Researcher: The target is thioredoxin-dependent peroxiredoxin: MDLKIGDPAPDFSLQDETGKLRQLSKFKGKKVALYFYPKDNTRGCTSQACSFRDGYQQLQENGITVLGISYDSPESHRQFKEKHHLPFTLLSAEDKQVAKTYGAYGGLLWFLMPKRYTYLIDENGIVIEILKKVNVDRQAEEVLGVFKKNDSE

The starting antibody Fv, numbered sequentially along each chain, is: VH: QVQLVQSGAEVRKPGASVTVSCKTSGYTFTEYNIVWVRQAPGQGLEWMGVITLKKGLTYFAQKFKGRVTLTRDTSTSTVFMELSSLRSDDTAIYYCARLLLKEEEDKFELGLDFWGQGTLVTVSS VL: DIVMTQSPLSLPVTPGEAASISCRSSQSLLDSDGYNYLDWYLQKPGQSPQLLIYLASNRYTGVPHRFSGSGSGTEFTLKISRVEAEDVGVYYCMQSNGDLTFGQGTKVEIK

Backbone model:
């Protein structure tokens, strides 16, 4: 997959943790941190989600919406959200197609689970950064820093 | 007790196809995925592909794309590997193996934890 | 594909000796989740491979404590603290951070 900085973010419709369909293009007008993660309730995925939770107020103050994507079911996402008090939307890509389209994919294990890539998308739906080597403990700070830098340019 | 039992040895001519079966027992068939690995005589191990047993999705090593087909029959807990357009360098022992992939907050287990006994496929004129 | 290189390829040992097998990868096997996606397998003569070590350092259920794995990134080691006659066979490292690839194998035999 060849998704690059400056490309339009590929659109999709995926179920959230309540079973409601959410379409990426309906988030135009907002900054979006779209993060793929391997699986609910693993150590790294929990740390990453909790980093976003703990920094969520600052992200909101800067107009940033967080969307998490894994191959887990809506019910698994609901339980993960409840357990860790996650204030943001989790999307189910059970057929793996969205991860493949974005390039959060590759190899046997990463066919079974998406790679931990984060795509930062501006208000016009344009990819402004792709984070392939994320800091799971400080992800919210990482994301905020990129958007603030982009705004000042 | 977990077992993976493969079909018996096969002999084929170049250009033919072969199917190897892998029958599982001792666990819930759809909870794990099956990987196929081969070993040419006197050589190391070479991964061929994976099939998910809940939804039947497949992913193949680039070398085997277009020649290998993986299918499953959930009613008999059996996986099938078909290799087409056989060549003499396809002579190998073919293994099915169960992919262990279990994740919890404080525990992550991964690996090919149970293997079939292997099936020798000989391709000769 | 990620290339896995083992050394030595042949390792004759005396029973009771320690043995050490190295595995190097052409790319890092350490993911951002903190795990190294590297397994060790033993193929005893005439048998299918069996899982020994997963995620670089975790012993699979039932594997004797004389087996230990270590390493991170691109360099990994399997150690057998006191080799027994039943440990003979070919040892393979395997990475799962990309399309699965195996090392060439290390044949351990009693001398």
């Amino acid at each position: 997959m060849d998704l690059k900085i400056g490309d339009p973010a590929p659109d999709f419709s995926l179920q959230d943790e309540t079973g409601k369909l959410r379409q990426l293009s309906k988030f135009k007008g907002k900054k979006v941190a779209l993060y793929f993660y391997p699986k609910d309730n693993t150590r790294g995925c929990t740390s990453q989600a909790c980093s976003f939770r703990d920094g969520y107020q600052q992200l909101q103050e800067n107009g940033i919406t967080v969307l998490g994507i894994s191959y887990d079911s809506p019910e698994s996402h609901r339980q993960f959200k409840e357990k860790h008090h996650l204030p943001f939307t989790l999307l189910s890509a059970e057929d793996k197609q969205v991860a493949k389209t974005y390039g959060a994919y590759g190899g046997l294990l990463w066919f079974l689970m998406p790679k931990r890539y984060t795509y930062l998308i501006d208000e016009n739906g344009i990819v402004i950064e792709i984070l392939k080597k994320v800091n799971v403990d400080r992800q919210a700070e990482e994301v905020l820093g990129v958007f603030k830098k982009n705004d000042s340019e | 007790q977990v077992q993976l039992v493969q079909s018996g040895a096969e002999v084929r001519k170049p250009g033919a196809s072969v199917t190897v079966s892998c029958k599982t027992s001792g666990y819930t068939f759809t909870e794990y995925n099956i990987v196929w690995v081969r070993q040419a005589p006197g050589q190391g191990l070479e991964w061929m592909g994976v099939i998910t047993l809940k939804k039947g999705l497949t992913y193949f090593a680039q070398k085997f794309k277009g020649r290998v087909t993986l299918t499953r029959d959930t009613s008999t807990s059996t996986v099938f590997m078909e290799l087409s357009s056989l060549r003499s360098d396809d002579t190998a022992i073919y293994y099915c193996a169960r992919l262990l992939l279990k994740e919890e907050e404080d525990k992550f287990e991964l690996g090919l934890d149970f293997w079939g006994q292997g099936t020798l496929v000989t391709v000769s004129s | 594909d990620i290339v896995m290189t083992q050394s030595p390829l042949s390792l004759p040992v005396t029973p009771g000796e320690a043995a050490s097998i190295s595995c190097r990868s052409s790319q890092s096997l350490l993911d951002s989740d903190g795990y190294n996606y590297l397994d060790w397998y033993l193929q005893k003569p005439g048998q299918s491979p069996q899982l020994l070590i997963y995620l670089a350092s975790n012993r699979y259920t039932g594997v004797p404590h004389r087996f230990s794995g270590s390493g991170s990134g691109t360099e990994f080691t399997l150690k057998i603290s006191r080799v027994e006659a039943e440990d003979v066979g070919v040892y393979y490292c395997m990475q799962s951070n990309g399309d699965l690839t195996f090392g060439q194998g290390t044949k351990v035999e009693i001398k």

Modeller: All structures and effects on binding here are a model's predictions, presumably reasonable guesses, and none is measured.

Researcher: Would the Fv bind better or worse after VH p.Leu57Arg?

Modeller: Neither, it should be similar, so the starting design remains the template. In CDR-H2, Leu57 only grazes target Lys96 and Phe111. Arginine hydrogen-bonds to the target's Glu94 backbone but brings a positive charge close to Lys96, and the two effects may cancel.

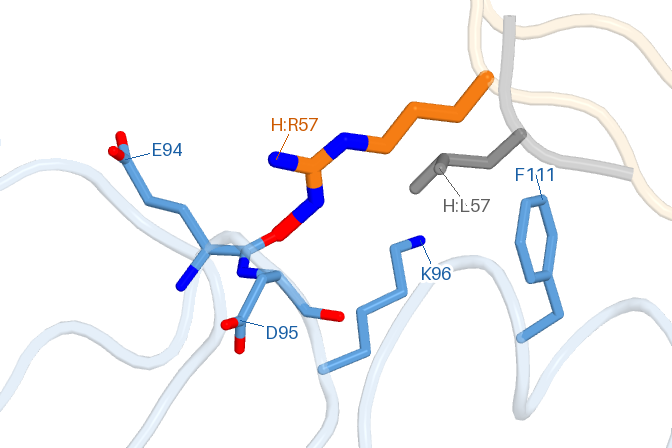
VH p.Leu57Arg near target Glu94, Lys96 and Phe111, with the old side chain gray, the new one orange and target residues blue. These views use one predicted model apiece and draw its polar contacts as dashes; some don't hold up in repeat predictions, and the text doesn't count them.

Researcher: Quick sanity check on VL p.Ser32Thr with VL p.Asp99Ala: gain, loss, or wash?

Modeller: A predicted loss. In the template, Ser32 in CDR-L1 brushes target Arg116 and Val134, and Asp99 in CDR-L3 brushes target Gly107 and Leu108. The mutant has no reliable pose, so its contacts cannot explain the result or single out either replacement.

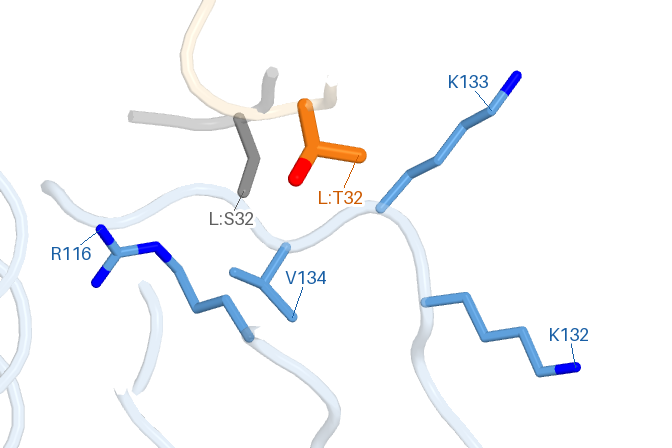
VL p.Ser32Thr with target Arg116, Lys132, Lys133 and Val134.

Researcher: Is VL p.Asp99Val expected to be affinity-enhancing or affinity-reducing?

Modeller: Expected to be reducing, and again the placement is uncertain. This time the replacement stands alone, so VL Asp99 matters despite its faint contact with the target. It might help shape CDR-L3, a job that a branched, nonpolar valine could do poorly.

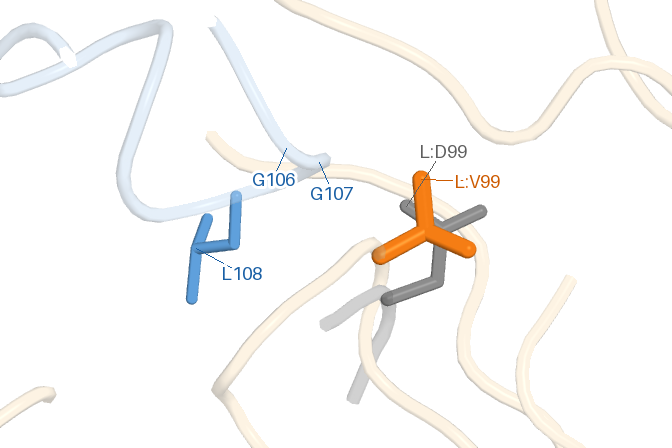
VL p.Asp99Val with target Gly106, Gly107 and Leu108.

Researcher: Does VH p.Leu57Glu with VH p.Leu110Gly improve binding?

Modeller: Yes, by prediction, and this mutant becomes the template. Glu57 turns leucine's glancing contacts into a salt bridge with target Lys96 and packing against Phe111. An acid complements that lysine as arginine could not. In CDR-H3, Gly110 gives up leucine's contact with target Leu109, as does VH Leu101, but VH Leu99 and Phe108 take over, and VH Asp106 pairs with target Arg116. The new charge pairs are plausible contributors, though neither replacement is tested alone.

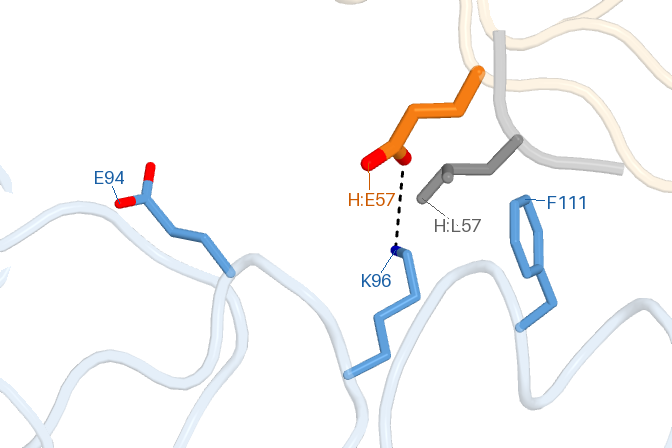
VH p.Leu57Glu with target Glu94, Lys96 and Phe111.

Researcher: How would VH p.Gly110His with VL p.Asn97Val change engagement with the target?

Modeller: It is predicted to weaken greatly, so the template stays. His110, like glycine, finds no lasting contact. In CDR-L3, Asn97 lightly meets target Gly106 and Trp110, while valine makes a backbone hydrogen bond to Trp110. But the pose shifts: VH Asp106 loses target Arg116, and VH Phe108 leaves target Leu109 and Met113. Those losses probably outweigh the new bond.

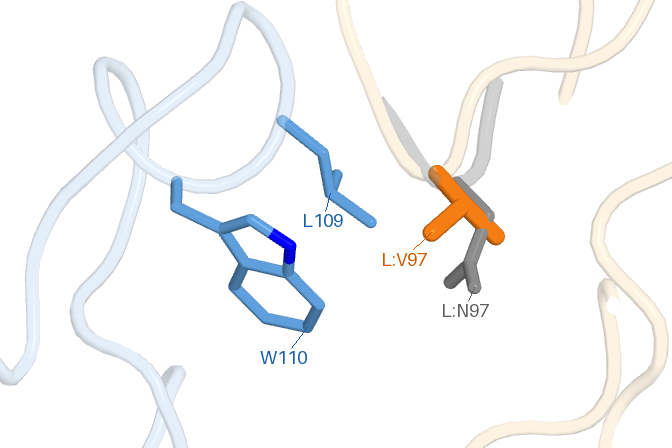
VL p.Asn97Val with target Leu109 and Trp110, the old binder overlaid on the new pose.

Researcher: Would binding be better or worse after VH p.Leu99Glu?

Modeller: Much worse, the prediction says, with no dependable pose. This CDR-H3 leucine rests against target Leu109 in the template. A carboxylate there would probably shed water without finding a partner, which is costly beside a hydrophobic loop.

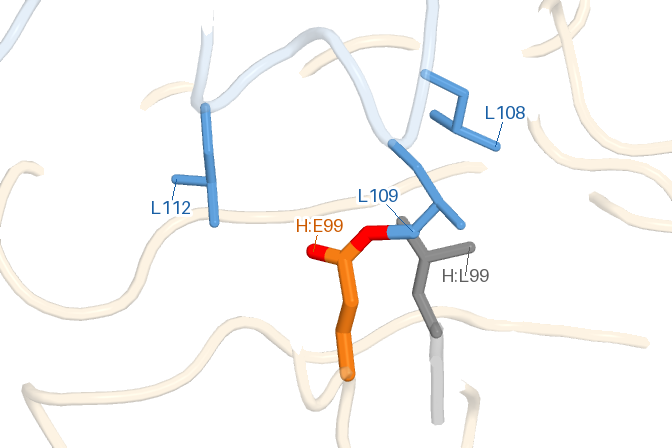
VH p.Leu99Glu with target Leu108, Leu109 and Leu112.

Researcher: VH p.Thr58Trp with VL p.Gly98Trp: gain, loss, or wash?

Modeller: A large computed loss. Thr58 in CDR-H2 skims target Phe111, and its replacement holds no stable contact. In CDR-L3, Gly98 skims target Gly107 and Leu108, whereas Trp98 lies against Tyr105 and Gly106. Despite some gains elsewhere, VH Trp47 and Tyr59 both lose target Leu108. The added bulk may unseat that leucine, though either tryptophan could be responsible.

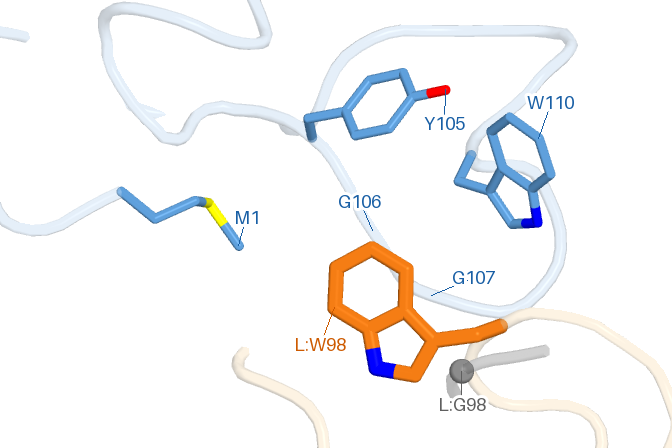
VL p.Gly98Trp with target Tyr105, Gly106, Gly107 and Trp110.

Researcher: Should VH p.Gly110Asp with VL p.Tyr37Phe enhance or reduce affinity?

Modeller: It is expected to reduce it. Asp110 adds a charge but no persistent contact. Tyr37 in CDR-L1 touches target Leu109 and Trp110, while phenylalanine, lacking the hydroxyl, keeps only Leu109. VH Val50 and Thr52 gain target Phe111 and VH Leu101 regains Leu109, but VH Leu99 and Phe108 leave Leu109 and the salt bridge to target Arg116 goes. The effects of the two replacements cannot be separated.

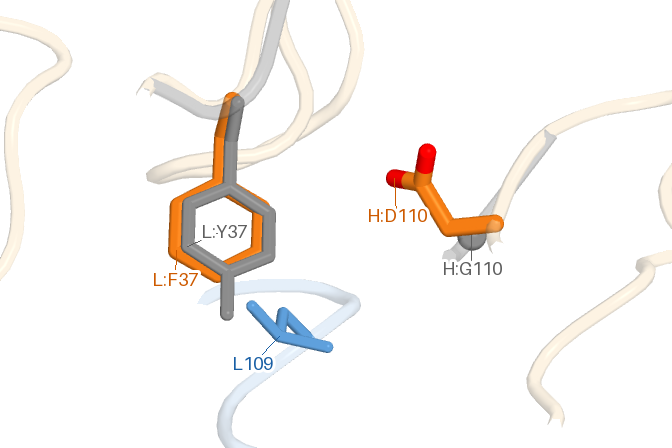
VL p.Tyr37Phe and VH p.Gly110Asp with target Leu109, the old binder overlaid on the new pose.

Researcher: Does VH p.Val50Ile with VL p.Asp99Thr improve binding?

Modeller: No, predicted binding is far worse. In CDR-H2, Ile50 meets target Leu108 just as valine does, and VL Thr99 keeps only a faint touch on the same residue. The pose moves, and although VL Gly98 gains a backbone bond to target Leu108, contacts with target Leu109, Arg116 and Lys132 are lost. Every mutant lacking VL Asp99 so far does worse, which fits a structural role, though the larger isoleucine may contribute.

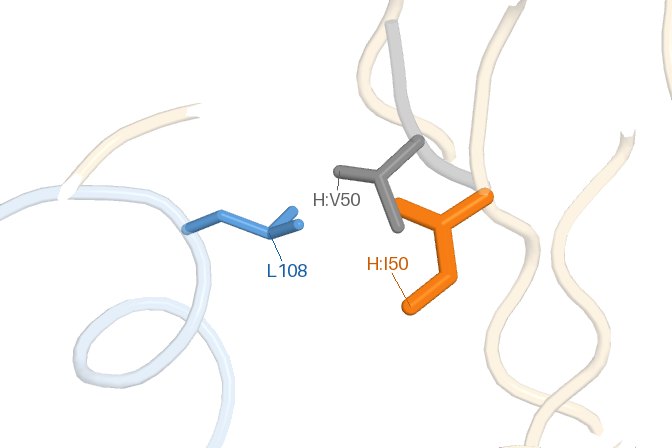
VH p.Val50Ile with target Leu108.

Researcher: How would VH p.Gly110Leu with VL p.Asn97Asp change engagement?

Modeller: It strengthens the modelled engagement, giving a new template. The restored VH Leu110 covers target Leu109, which glycine, histidine and aspartate do not. VL Asp97 goes from asparagine's light touch to hydrogen bonds with target Trp110 through both backbone and side chain. VH Val50 and Thr52 also gain target Phe111. The Arg116 salt bridge disappears here too, so it seems dispensable. Either replacement, or both, may supply the gain.

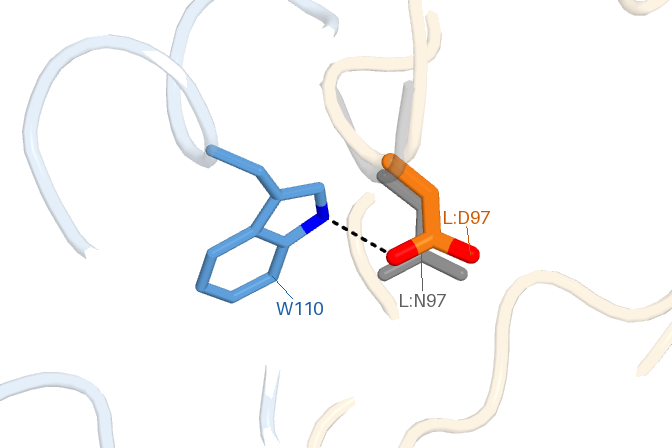
VL p.Asn97Asp with target Trp110, the old binder overlaid on the new pose.

Researcher: Better or worse after VH p.Lys55Tyr, p.Glu57Ile and p.Glu105Gly, plus VL p.Ser32Ile?

Modeller: Far worse in the prediction, with no trustworthy pose. Lys55 in CDR-H2 only brushes target Glu94, but the others have more to lose. Glu57 pairs with target Lys96, and VL Ser32 bonds to the target's Val134 backbone. Glu105 in CDR-H3 hydrogen-bonds to target Asn41 and Thr46 and forms a salt bridge with Lys83. Removing so many polar groups is a likely cause, though no single replacement can be blamed.

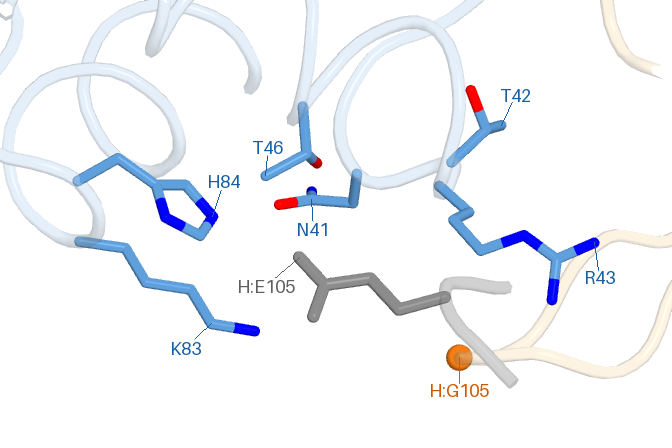
VH p.Glu105Gly with target Asn41, Thr42, Thr46, Lys83 and His84.

Researcher: Quick check on VL p.Ser32Thr alone: gain, loss, or wash?

Modeller: A predicted loss. Serine touches target Val134 and bonds to its backbone. Threonine instead bonds to the target's Lys132 backbone and leans on Lys132 and Lys133. Across the interface, VH Tyr59 gains target Leu108 but loses Tyr105 and Gly106, and VH Val35 loses Leu108. In this template, one extra methyl appears enough to disturb distant packing.

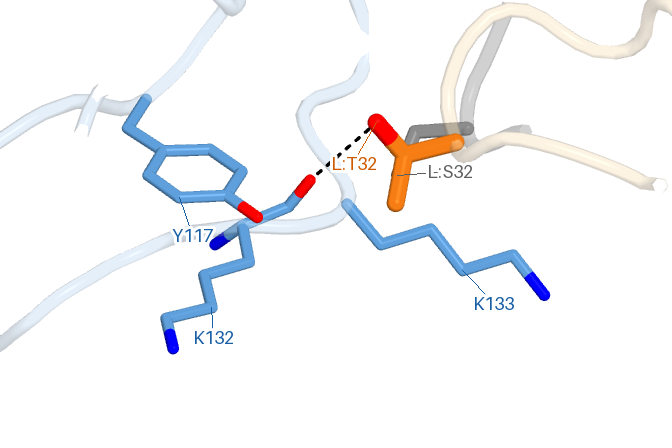
VL p.Ser32Thr with target Tyr117, Lys132 and Lys133, the old binder overlaid on the new pose.

Researcher: Is VH p.Glu103Met expected to enhance or reduce affinity?

Modeller: To enhance it, and the mutant becomes the template. In CDR-H3, Glu103 rests on target Thr42 without a salt bridge. Methionine keeps that contact, reaches target Met113 and makes a backbone hydrogen bond to target Lys39, although VH Val35 loses target Leu108. A flexible, nonpolar side chain probably suits this spot better than an unpaired charge.

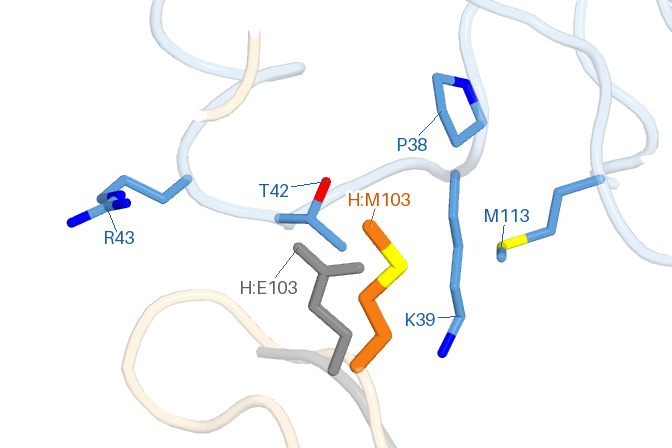
VH p.Glu103Met with target Lys39, Thr42 and Met113.

Researcher: Does VH p.Asn33Pro with VH p.Met103Glu improve binding?

Modeller: No, it makes predicted binding worse. Pro33 in CDR-H1 sits more firmly against target Leu112 than asparagine does. However, Glu103 keeps only target Thr42, and VH Glu105 loses its hold on target Asn41 and Thr42. Undoing the favorable methionine plausibly explains the decline, leaving proline's own effect unknown.

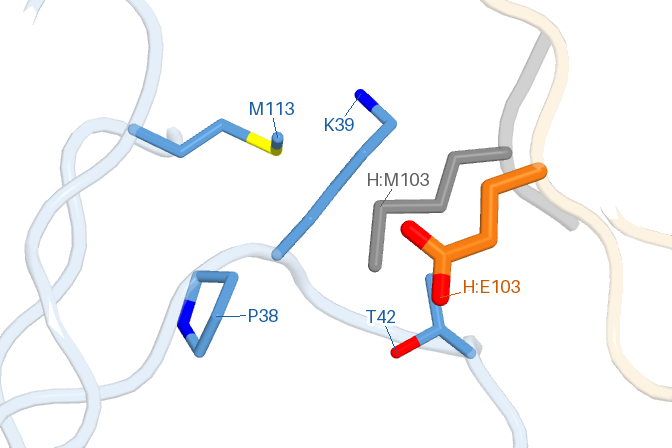
VH p.Met103Glu with target Lys39, Thr42 and Met113.

Researcher: How would VH p.Glu104Asp with VL p.Ser32Thr, p.Tyr35Glu and p.Leu100Gly change engagement?

Modeller: It is predicted to strengthen, and all four carry into the template. In CDR-L1, Glu35 swaps tyrosine's packing against target Arg43 for a salt bridge. Thr32 trades serine's bond to the target's Val134 backbone for one to Arg116, while touching Lys133 and Val134. Asp104 in CDR-H3, like glutamate, only skirts target Asn41, Thr42 and Arg43. Gly100 in CDR-L3 gives up most of leucine's contact with target Leu108, and some VH packing is lost too. The salt bridge is an attractive explanation, but it is not isolated. Threonine is unfavorable alone in an earlier template, so it may depend on its neighbors or simply be outweighed.

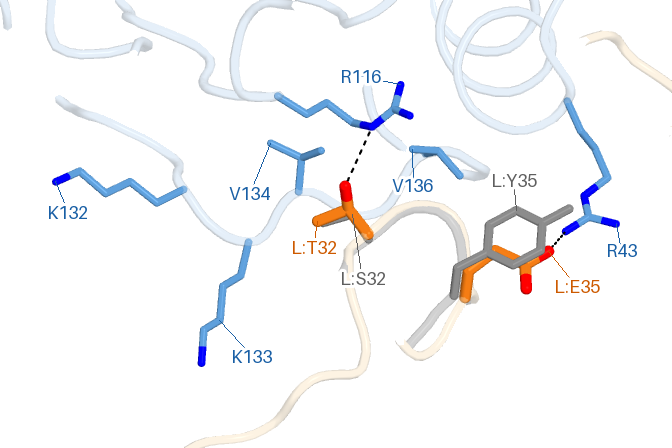
VL p.Ser32Thr and p.Tyr35Glu with target Arg43, Arg116, Lys133 and Val134.

Researcher: Better or worse after VH p.Tyr59Arg with VL p.Gly98Pro?

Modeller: Much worse, by prediction, so the template stands. Tyr59 in CDR-H2 spans target Tyr105, Gly106, Gly107 and Phe111 and bonds to the Gly107 backbone. Arginine keeps only the packing with Gly107 and Phe111. VL Pro98 retains glycine's backbone bond to target Leu108 and adds contact with Gly107, but nearby VL Ser96 loses target Leu109, and VL Asp97 loses its backbone bond to Trp110. Losing the flat ring and stiffening CDR-L3 could both hurt.

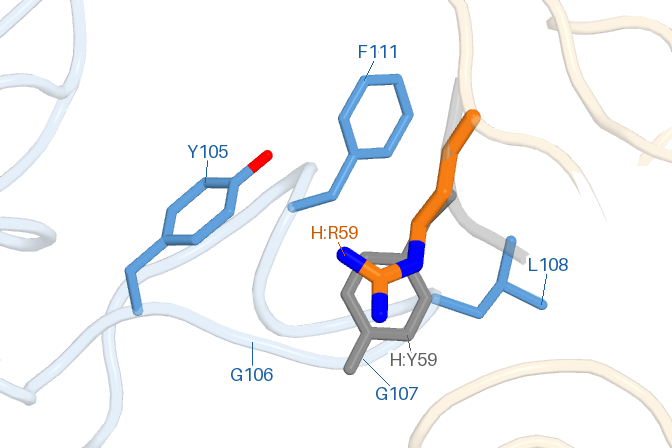
VH p.Tyr59Arg with target Tyr105, Gly106, Gly107, Leu108 and Phe111.

Researcher: Which design is best overall?

Modeller: The current template, which is predicted to bind far better than the start, with a confidently modelled interface. It carries VH p.Leu57Glu, p.Glu103Met and p.Glu104Asp, and VL p.Ser32Thr, p.Tyr35Glu, p.Asn97Asp and p.Leu100Gly.

Its sequence is: VH: QVQLVQSGAEVRKPGASVTVSCKTSGYTFTEYNIVWVRQAPGQGLEWMGVITLKKGETYFAQKFKGRVTLTRDTSTSTVFMELSSLRSDDTAIYYCARLLLKMDEDKFELGLDFWGQGTLVTVSS VL: DIVMTQSPLSLPVTPGEAASISCRSSQSLLDTDGENYLDWYLQKPGQSPQLLIYLASNRYTGVPHRFSGSGSGTEFTLKISRVEAEDVGVYYCMQSDGDGTFGQGTKVEIK

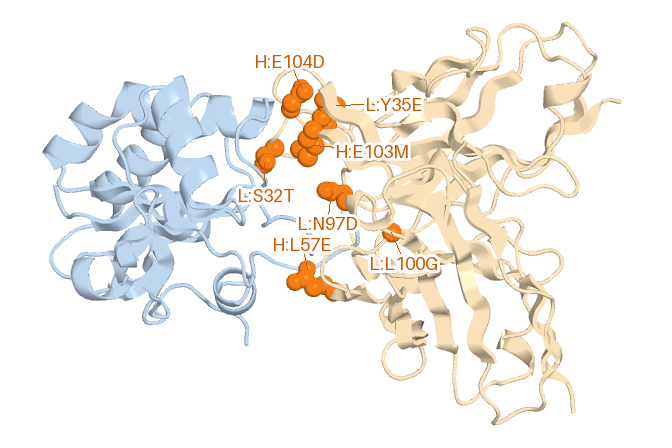
The final complex, with the target pale blue, the binder pale orange and side chains that differ from the start as orange spheres.

Researcher: What does this target want from a binder?

Modeller: The predictions favor nonpolar and aromatic cover for the target loop from Tyr105 to Met113. VH Trp47 and Leu99 meet its Leu108, VH Leu110 and VL Tyr37 its Leu109, and VH Val50, Thr52 and Tyr59 its Phe111. VH Met103, the one gain shown by a single replacement, reaches its Met113. VL Asp97 and Gly98 add hydrogen bonds to the loop's Trp110 and Leu108.

Around that core, they favor acids facing the target's basic residues: VH Glu57 for Lys96, VH Glu105 for Lys83 and VL Glu35 for Arg43. VL 32 seems to suit a small hydroxyl side chain, with the choice depending on context.

They disfavor unpaired acids at VH 99 and 103, and replacing VL Asp99 despite its sparse contacts. Less certainly, since the evidence comes from combined replacements, they disfavor bulk or rigidity at VL 98 and losing the tyrosines at VH 59 and VL 37.